# Reading a minibinder interface on a bacterial glycosyl transferase

Our target is a bacterial glycosyl transferase family 28 C-terminal domain-containing protein: MIFVTVGSQMAFDRLIRAVDQWAAARIDRVDVLAQVGQGAYATKAIRTVHSLTPAQFRQACEDADVVVAHAGMGSVLTALELGRPIVLLPRRGELQETRNDHQLATARWLATRQGVLVAEHEDQLAGLIEKALVLRAAPMAISSQASATLLGALDQFIAGGLA

Our starting binder is a miniprotein of 67 residues: SLSPEEEYLEDLFDFFRDVSKYLREEFGLDLRDSEAYDKLIKNPKILKRMKKLGIYNEEDFADYMGF

Predicted structure:
């Protein structure tokens, strides 16, 4: 299964349409569930829901082989904790998808993480989704934690050390 | 070598990763659970980190997590 999420605040029909078109063009059947929020695009090939509870969101990520999302940190963290590849399409302010262009810089920064793929344009989504499916089929090591936690004191000074 | 924006994004990502683990291990909660924010602000170390990151209320917390 592929899980698509746009977050709860704004429509992201550019993402939903691109995924729907990709799914419709495949020779073999693919199961896609999309959380579309305020979206108005009528899908042909994929299943949609308006919203999910936190438990339903986590379950959808657990059931997914690949996650496709806007460039939100919460979705990336969940996917990486579960060892699921994630494909991001950043929202664009010039397309009235967000109030600013911070998602592009955020997405590019997130792309340095193992298991995160970034489509700067929706035309790249099909190829990146297919790449992510290949990555899902291979073993993938994703660190779920830093070596130290906020619950422990992280203020360590090592004199003269490059630790 | 990191710009101030890149440093901030790294700190923000590390924060959410750390508190996601904290919520799961201590309370069996997810970041998206309605109780999550209230649990986090009761931990003084976490609250201090949130303020440093510019997370002053539940709306800020939701905005950063959802972007």
């Amino acid at each position: 299964m592929i899980f698509v999420t746009v977050g709860s605040q704004m429509a992201f029909d550019r993402l939903i349409r691109a995924v729907d078109q990709w799914a419709a063009a495949r020779i073999d059947r693919v199961d896609v569930l999309a959380q579309v929020g305020q979206g108005a695009y009528a899908t042909k090939a994929i299943r949609t829901v308006h919203s999910l509870t936190p438990a339903q969101f986590r379950q959808a990520c657990e059931d997914a082989d690949v996650v496709v999302a806007h460039a939100g940190m919460g979705s990336v963290l969940t996917a990486l904790e579960l060892g699921r590849p994630i494909v991001l399409l950043p929202r664009r302010g010039e397309l009235q998808e967000t109030r600013n262009d911070h998602q592009l810089a955020t997405a590019r920064w997130l792309a340095t993480r193992q298991g995160v793929l970034v489509a700067e344009h929706e035309d790249q989504l099909a190829g990146l989704i297919e790449k992510a499916l290949v990555l899902r089929a291979a073993p993938m090591a994703i660190s779920s934690q830093a070596s130290a936690t906020l619950l422990g004191a992280l203020d360590q000074f090592i004199a003269g050390g490059l630790a | 070598s990191l710009s101030p924006e890149e440093e901030y994004l790294e700190d923000l990502f590390d924060f959410f990763r750390d508190v996601s683990k904290y919520l799961r291990e201590e309370f069996g909660l997810d970041l998206r659970d309605s109780e999550a924010y209230d649990k986090l602000i009761k931990n003084p170390k976490i609250l201090k980190r949130m303020k440093k990151l510019g997370i002053y209320n539940e709306e800020d917390f939701a905005d950063y997590m959802g972007f």

Let's begin with the site. The binder's first helix lies across target M73, L77, T106, W109 and L110, and forms a salt bridge with target E81. From the following loop, binder R32 reaches target P54, F57, G74 and T78. The end of the fourth helix and the short tail after it make backbone hydrogen bonds to target H70, M73 and G74.

Every structure and every outcome we discuss is a computational prediction, with nothing measured. We compare each mutant with the template, meaning the best design so far, and carry its mutations forward only if it ranks higher.

## The first helix and the C-terminal end

We start with L9V, which ranks about level with the template. Binder L9, in the first helix, rests against target T106 and W109. The shorter valine keeps those partners and adds A105 as the binder shifts, while binder E5 reaches target A105 and binder F13 reaches target L80. Extra contacts, then, need not mean a better design.

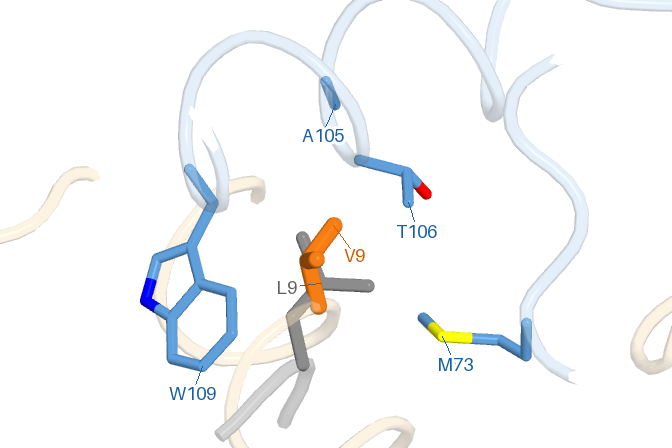
L9V beside target M73, A105, T106 and W109, with the old side chain gray, the new one orange and target residues blue. Here and below, any dashes link polar atoms that lie close in one sampled model; the description keeps to bonds found in a majority of the models.

Next come D18T and F67M, and the calculation has no real preference. In the first helix, D18 only grazes target L150, and threonine finds no lasting partner. At the tail, F67 brushes target Q9 and H70, whereas M67 hydrogen-bonds to that glutamine through its backbone, in a shifted pose. The template stays.

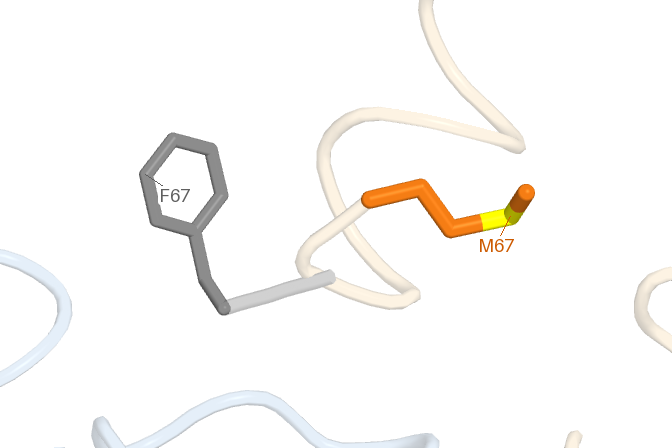
F67M, with the old binder superimposed on the new pose.

Pairing R17K with F27L leaves the ranking essentially unchanged. Both are conservative swaps in the first helix. Lysine settles against target L77, which arginine scarcely reaches, and position 27 has no regular target contact either way. Binder R32 also comes to lie against target G74, to no evident benefit.

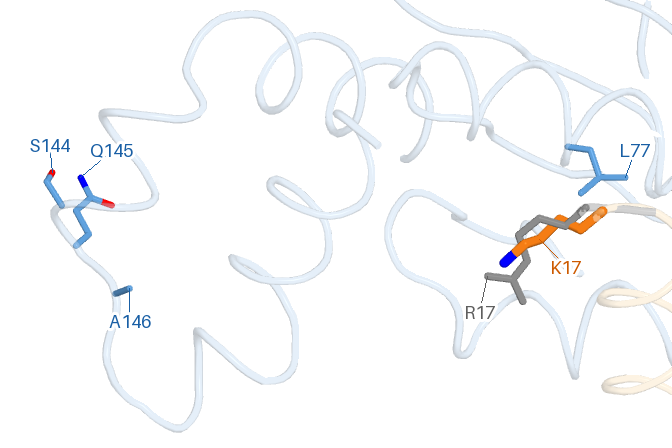
R17K with target L77, S144, Q145 and A146.

Now take E6D with M65V: a large predicted gain, and our new template. Position 6, in the first helix, still leans on target W109. Position 65, at the end of the fourth, keeps its backbone hydrogen bonds to the backbone of target M73 and G74. What is new lies elsewhere: binder F13 meets target L80, and binder D60 forms a salt bridge with target R99. Shorter side chains may let the binder seat better, though we cannot divide the credit between them.

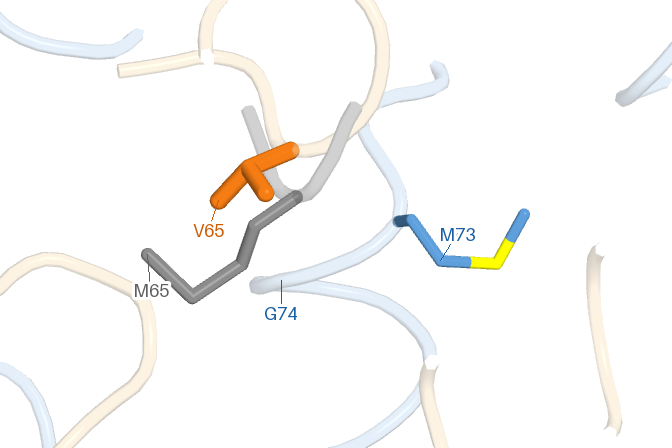
M65V next to target M73 and G74.

One residue along, G66S is strongly disfavored by the calculation. The tail's glycine bonds to target H70 through its backbone. Serine also bonds to H70, but binder V65 loses its backbone bonds to target M73 and G74. Glycine can adopt backbone angles that other residues find costly, and this turn may need them.

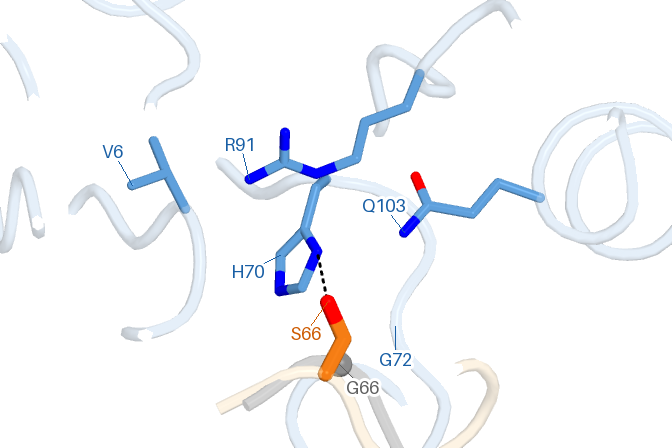
G66S among target V6, H70, G72, R91 and Q103, with the old binder overlaid on the new pose.

The mutant carrying D6S and V65I ranks lower. Serine hardly reaches target W109, where aspartate sits against the ring. Isoleucine preserves the backbone bonds to target M73 and G74, but binder F13 comes away from target L80. The cost could lie in the thinner contact at 6, the added bulk at 65, or both.

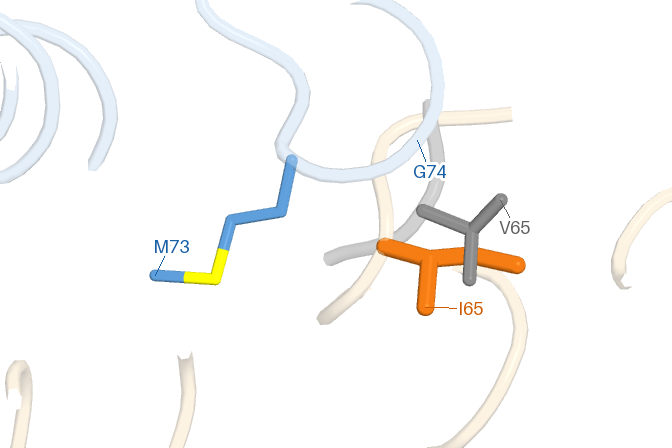
V65I beside target M73 and G74.

With L9I and F13A we get a large predicted loss, and the binder can no longer be placed reliably. In the template, L9 touches target A105 and W109, while F13 fills a hydrophobic patch made of target M73, L77, L80, W109 and L110. Alanine's methyl group could cover little of that surface. This is the likeliest cause, although isoleucine may contribute.

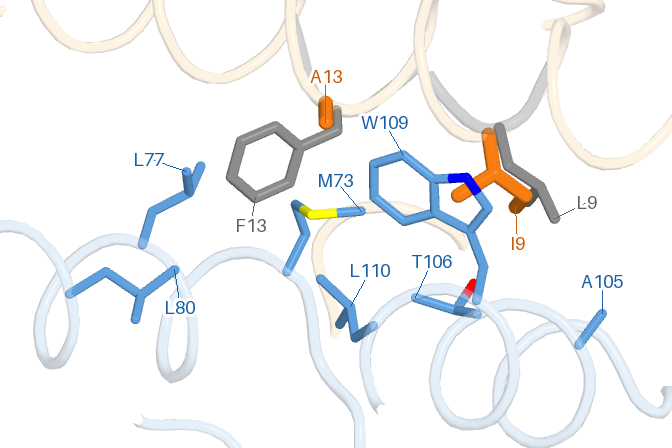
F13A and L9I mapped onto the earlier pose, with target M73, L77, L80, A105, T106, W109 and L110.

## The tail and the loop after the first helix

F67V, on its own, is strongly favored by the calculation and joins the template. The terminal phenylalanine only skims target S8 and Q9, whereas valine nestles against Q9. A compact, branched side chain seems to fit beside this target loop better than a large ring. The long methionine we saw earlier, in another background and with a partner mutation, brings no such predicted gain.

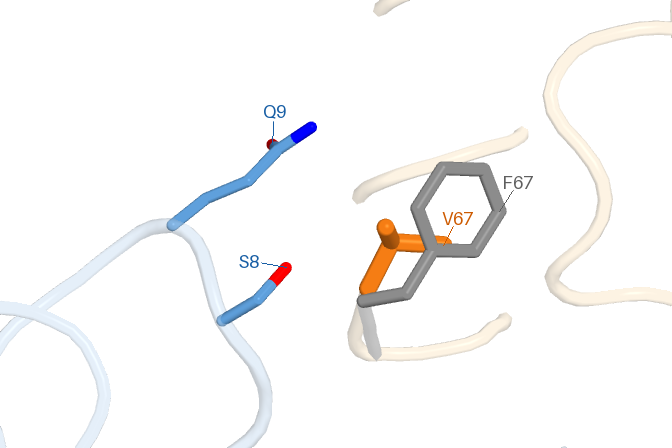
F67V alongside target S8 and Q9.

In the loop, L31K together with D33N ranks far lower. Template L31 lightly touches target G74 and L77, and D33 lies against target P54. The mutant has no trustworthy pose, so we have no new contacts to read. Putting a charge in place of leucine could disturb the loop that presents binder R32, but the lost acid at 33 may matter too.

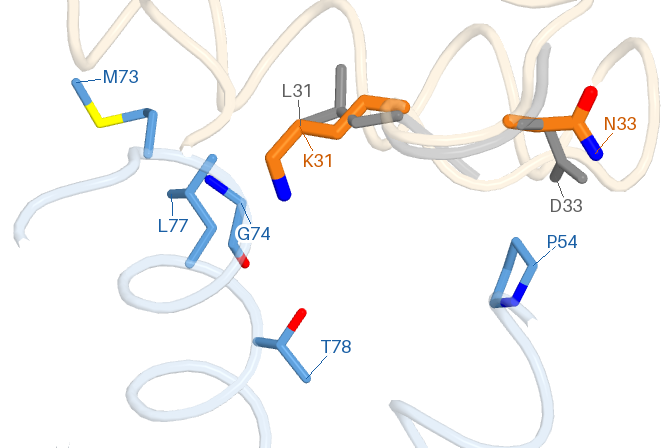
L31K and D33N placed on the earlier pose, near target P54, M73, G74, L77 and T78.

What about V65N? It gives a large predicted loss, even though its backbone bonds to target M73 and G74 survive. Binder V67 gains hydrogen bonds to target S8, but the loop rearranges: binder D30 leaves target P54, and binder R32 trades its bonds with target G74 and T78 for the backbone of target L52. A polar side chain at 65 may seat the binder differently, with effects well beyond its own position.

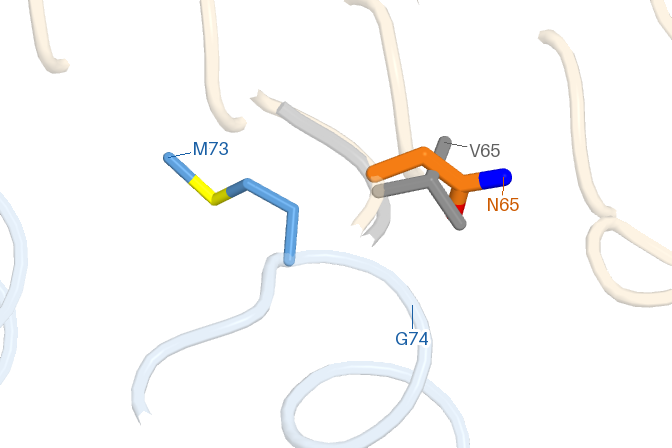
V65N with target M73 and G74, the old binder aligned to the new pose.

The calculation strongly disfavors G66A. Alanine retains the backbone bond to target H70 and adds contact with target G72, yet binder V65 loses its bond to target M73 and binder V67 slips off target Q9. Taken with serine, this suggests that even a small side chain at 66 displaces the neighbors.

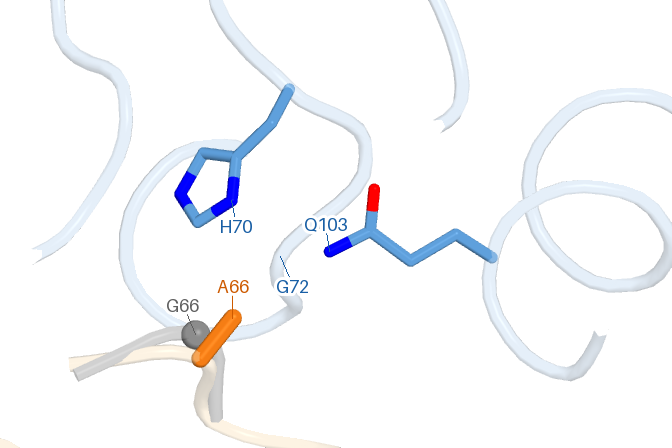
G66A near target H70, G72 and Q103.

## The helical face and its surroundings

Combining D6N and F16D sends the mutant far down the ranking, with no dependable placement on the target. In the template, D6 contacts target W109 and F16, further along the first helix, covers target M73. A carboxylate is a poor partner for methionine's nonpolar side chain, so F16D is the natural suspect, though it is not tested alone.

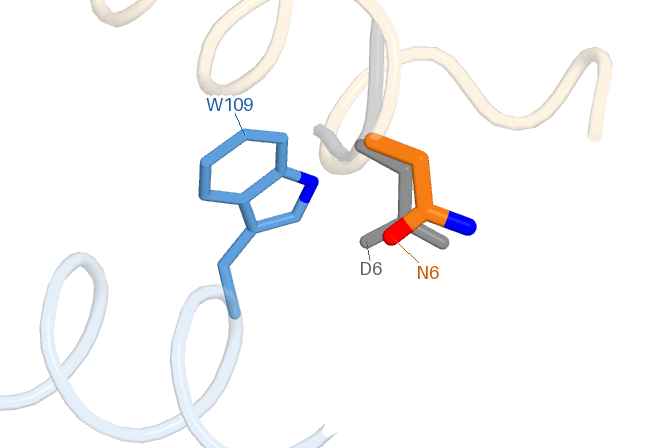
D6N beside target W109, with the mutant set onto the earlier pose.

A36Y, in the second helix, is a predicted loss. Neither alanine nor tyrosine makes sustained contact with the target, but binder L9 loses target A105 and binder V67 loses target Q9. The effect appears indirect, and the local contacts do not explain it.

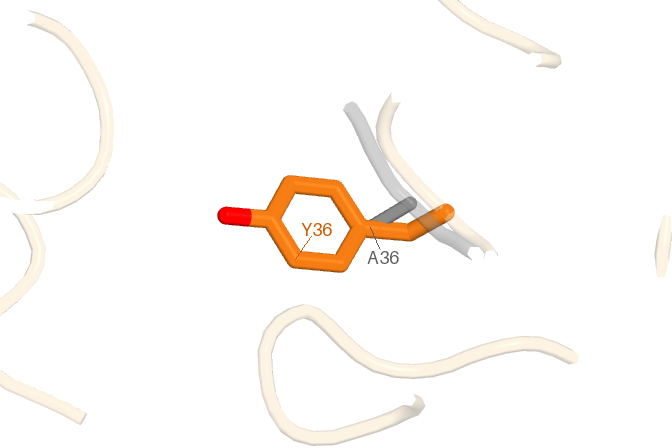
A36Y, with no target residue near enough to show.

When E10F accompanies D33R, the design ranks far lower. Each new residue keeps the old partner, target W109 for position 10 and target P54 for position 33, while binder D6 loses its contact with W109. The new ring may crowd that tryptophan, or the charge reversal next to binder R32 may unsettle the loop.

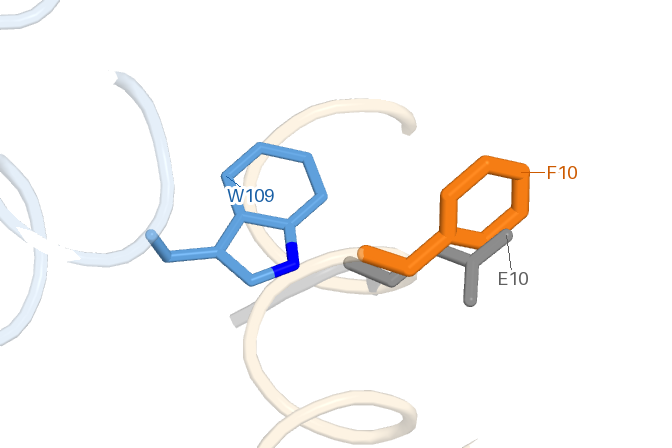
E10F next to target W109.

L9Q with R24K ranks higher, and both mutations enter the template. Glutamine keeps leucine's contacts with target A105 and W109 and adds a hydrogen bond to target T106. Lysine gives up arginine's salt bridge and only just reaches target E81, and binder F13 loses contact with target M73. An amide beside a threonine hydroxyl is a plausible source of the predicted gain, but the mutations come as a pair.

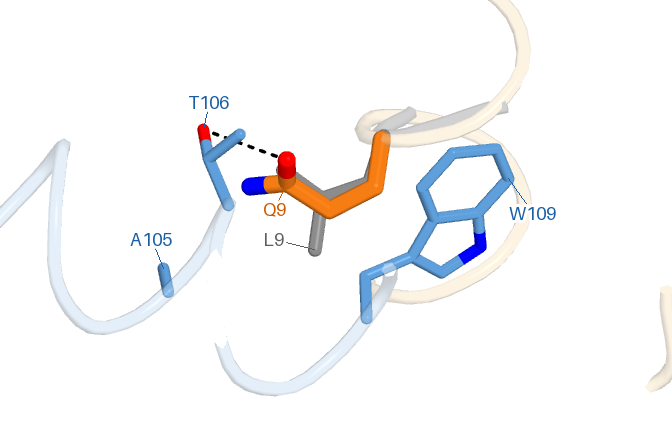
L9Q with target A105, T106 and W109.

For E10I plus A62Y, the result is a predicted loss. Isoleucine stays on target W109 and also reaches target F157. In the fourth helix, tyrosine loses alanine's faint touch on target Q9. Binder D63 gains packing against target R99, while binder V67 parts from target Q9. Perhaps the disturbed tail outweighs the added contacts.

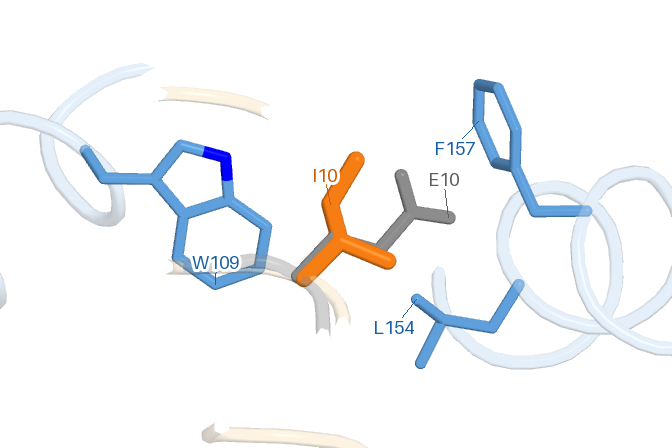
E10I with target W109, L154 and F157, the old binder superimposed on the new pose.

Putting D6E with E10K makes little difference to the ranking, so we keep the template. Glutamate at 6 has less contact with target W109 than aspartate does, and lysine at 10 lies on the ring as glutamate did. That contact probably uses the side chain's hydrocarbon stem, which would explain why either charge can make it.

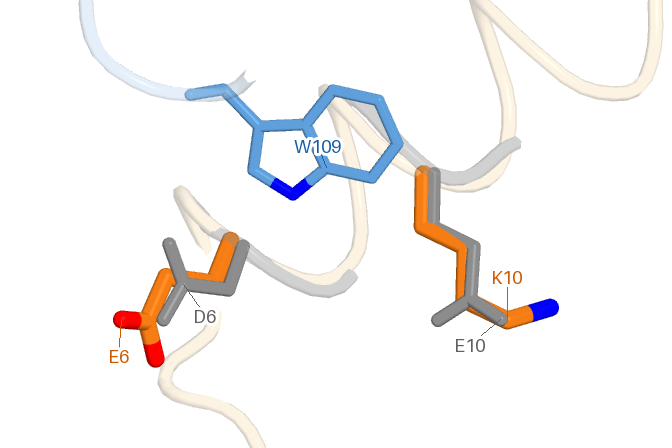
E10K and D6E around target W109.

## The fourth helix

Y64F comes out about even with the template and is not kept. Either residue lies against target H102 and bonds backbone to backbone with target M73. The tyrosine hydroxyl therefore seems to contribute little.

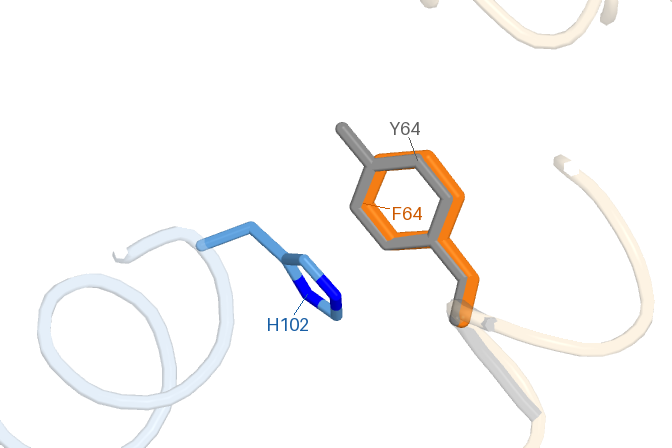
Y64F beside target H102.

E10K combined with V65F is strongly disfavored by the calculation. Lysine again maintains contact with target W109. Phenylalanine keeps the backbone bonds to target M73 and G74 and now presses against those residues too. Binder F13 regains target M73, but binder D33 leaves target P54, and binder D63 bonds to target H102 through its backbone instead of its side chain. Since E10K is tolerated in its other pairing, suspicion falls on the bulky ring at 65.

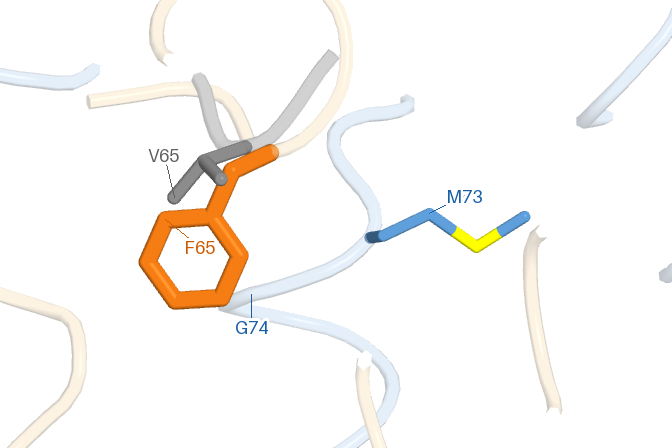
V65F with target M73 and G74.

## The whole interface

The best design overall carries E6D, L9Q, R24K, M65V and F67V. It ranks far higher than the start, and its interface is predicted with confidence.

Here is its sequence: SLSPEDEYQEDLFDFFRDVSKYLKEEFGLDLRDSEAYDKLIKNPKILKRMKKLGIYNEEDFADYVGV

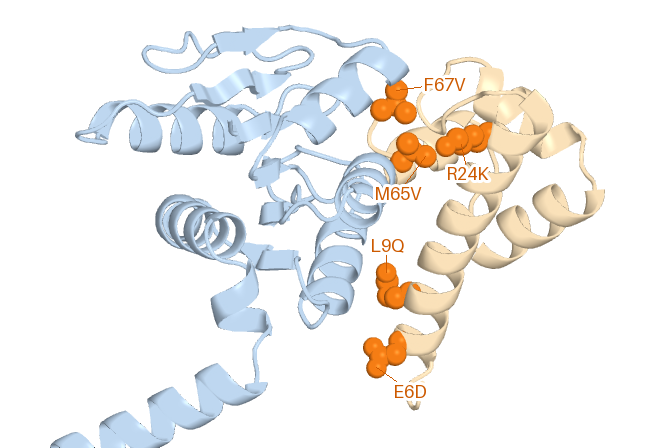
The final complex, with the target pale blue, the binder pale orange and side chains that differ from the start as orange spheres.

So what does this target want? Along the binder's first helix, the predictions favor a hydrophobic center: F13 against target L77, L80, W109, L110 and R113, with binder L12 and F16 covering target M73. The edge can be polar. Binder D6, Q9 and E10 surround target W109, and the glutamine also bonds to target T106. The salt bridge to target E81 appears dispensable.

In the loop, the favored designs keep L31 and D33 around R32, which lies against target P54 and F57 and bonds to G74 and T78. In the fourth helix, acidic D60 and D63 pair with target R99, and an aromatic ring at 64 meets target H102. Beyond that, the predictions favor valine at 65, glycine at 66 and a compact valine at 67, an arrangement that holds the binder's backbone against target H70, M73 and G74.

They argue against a side chain at 66, a polar or larger residue at 65, and tyrosine at 36. With less certainty, because the mutations come in pairs, they also argue against stripping the rings from 13 or 16, placing a hydrophobic residue at 10, or adding positive charge beside binder R32. Throughout, judge a new contact together with whatever it displaces.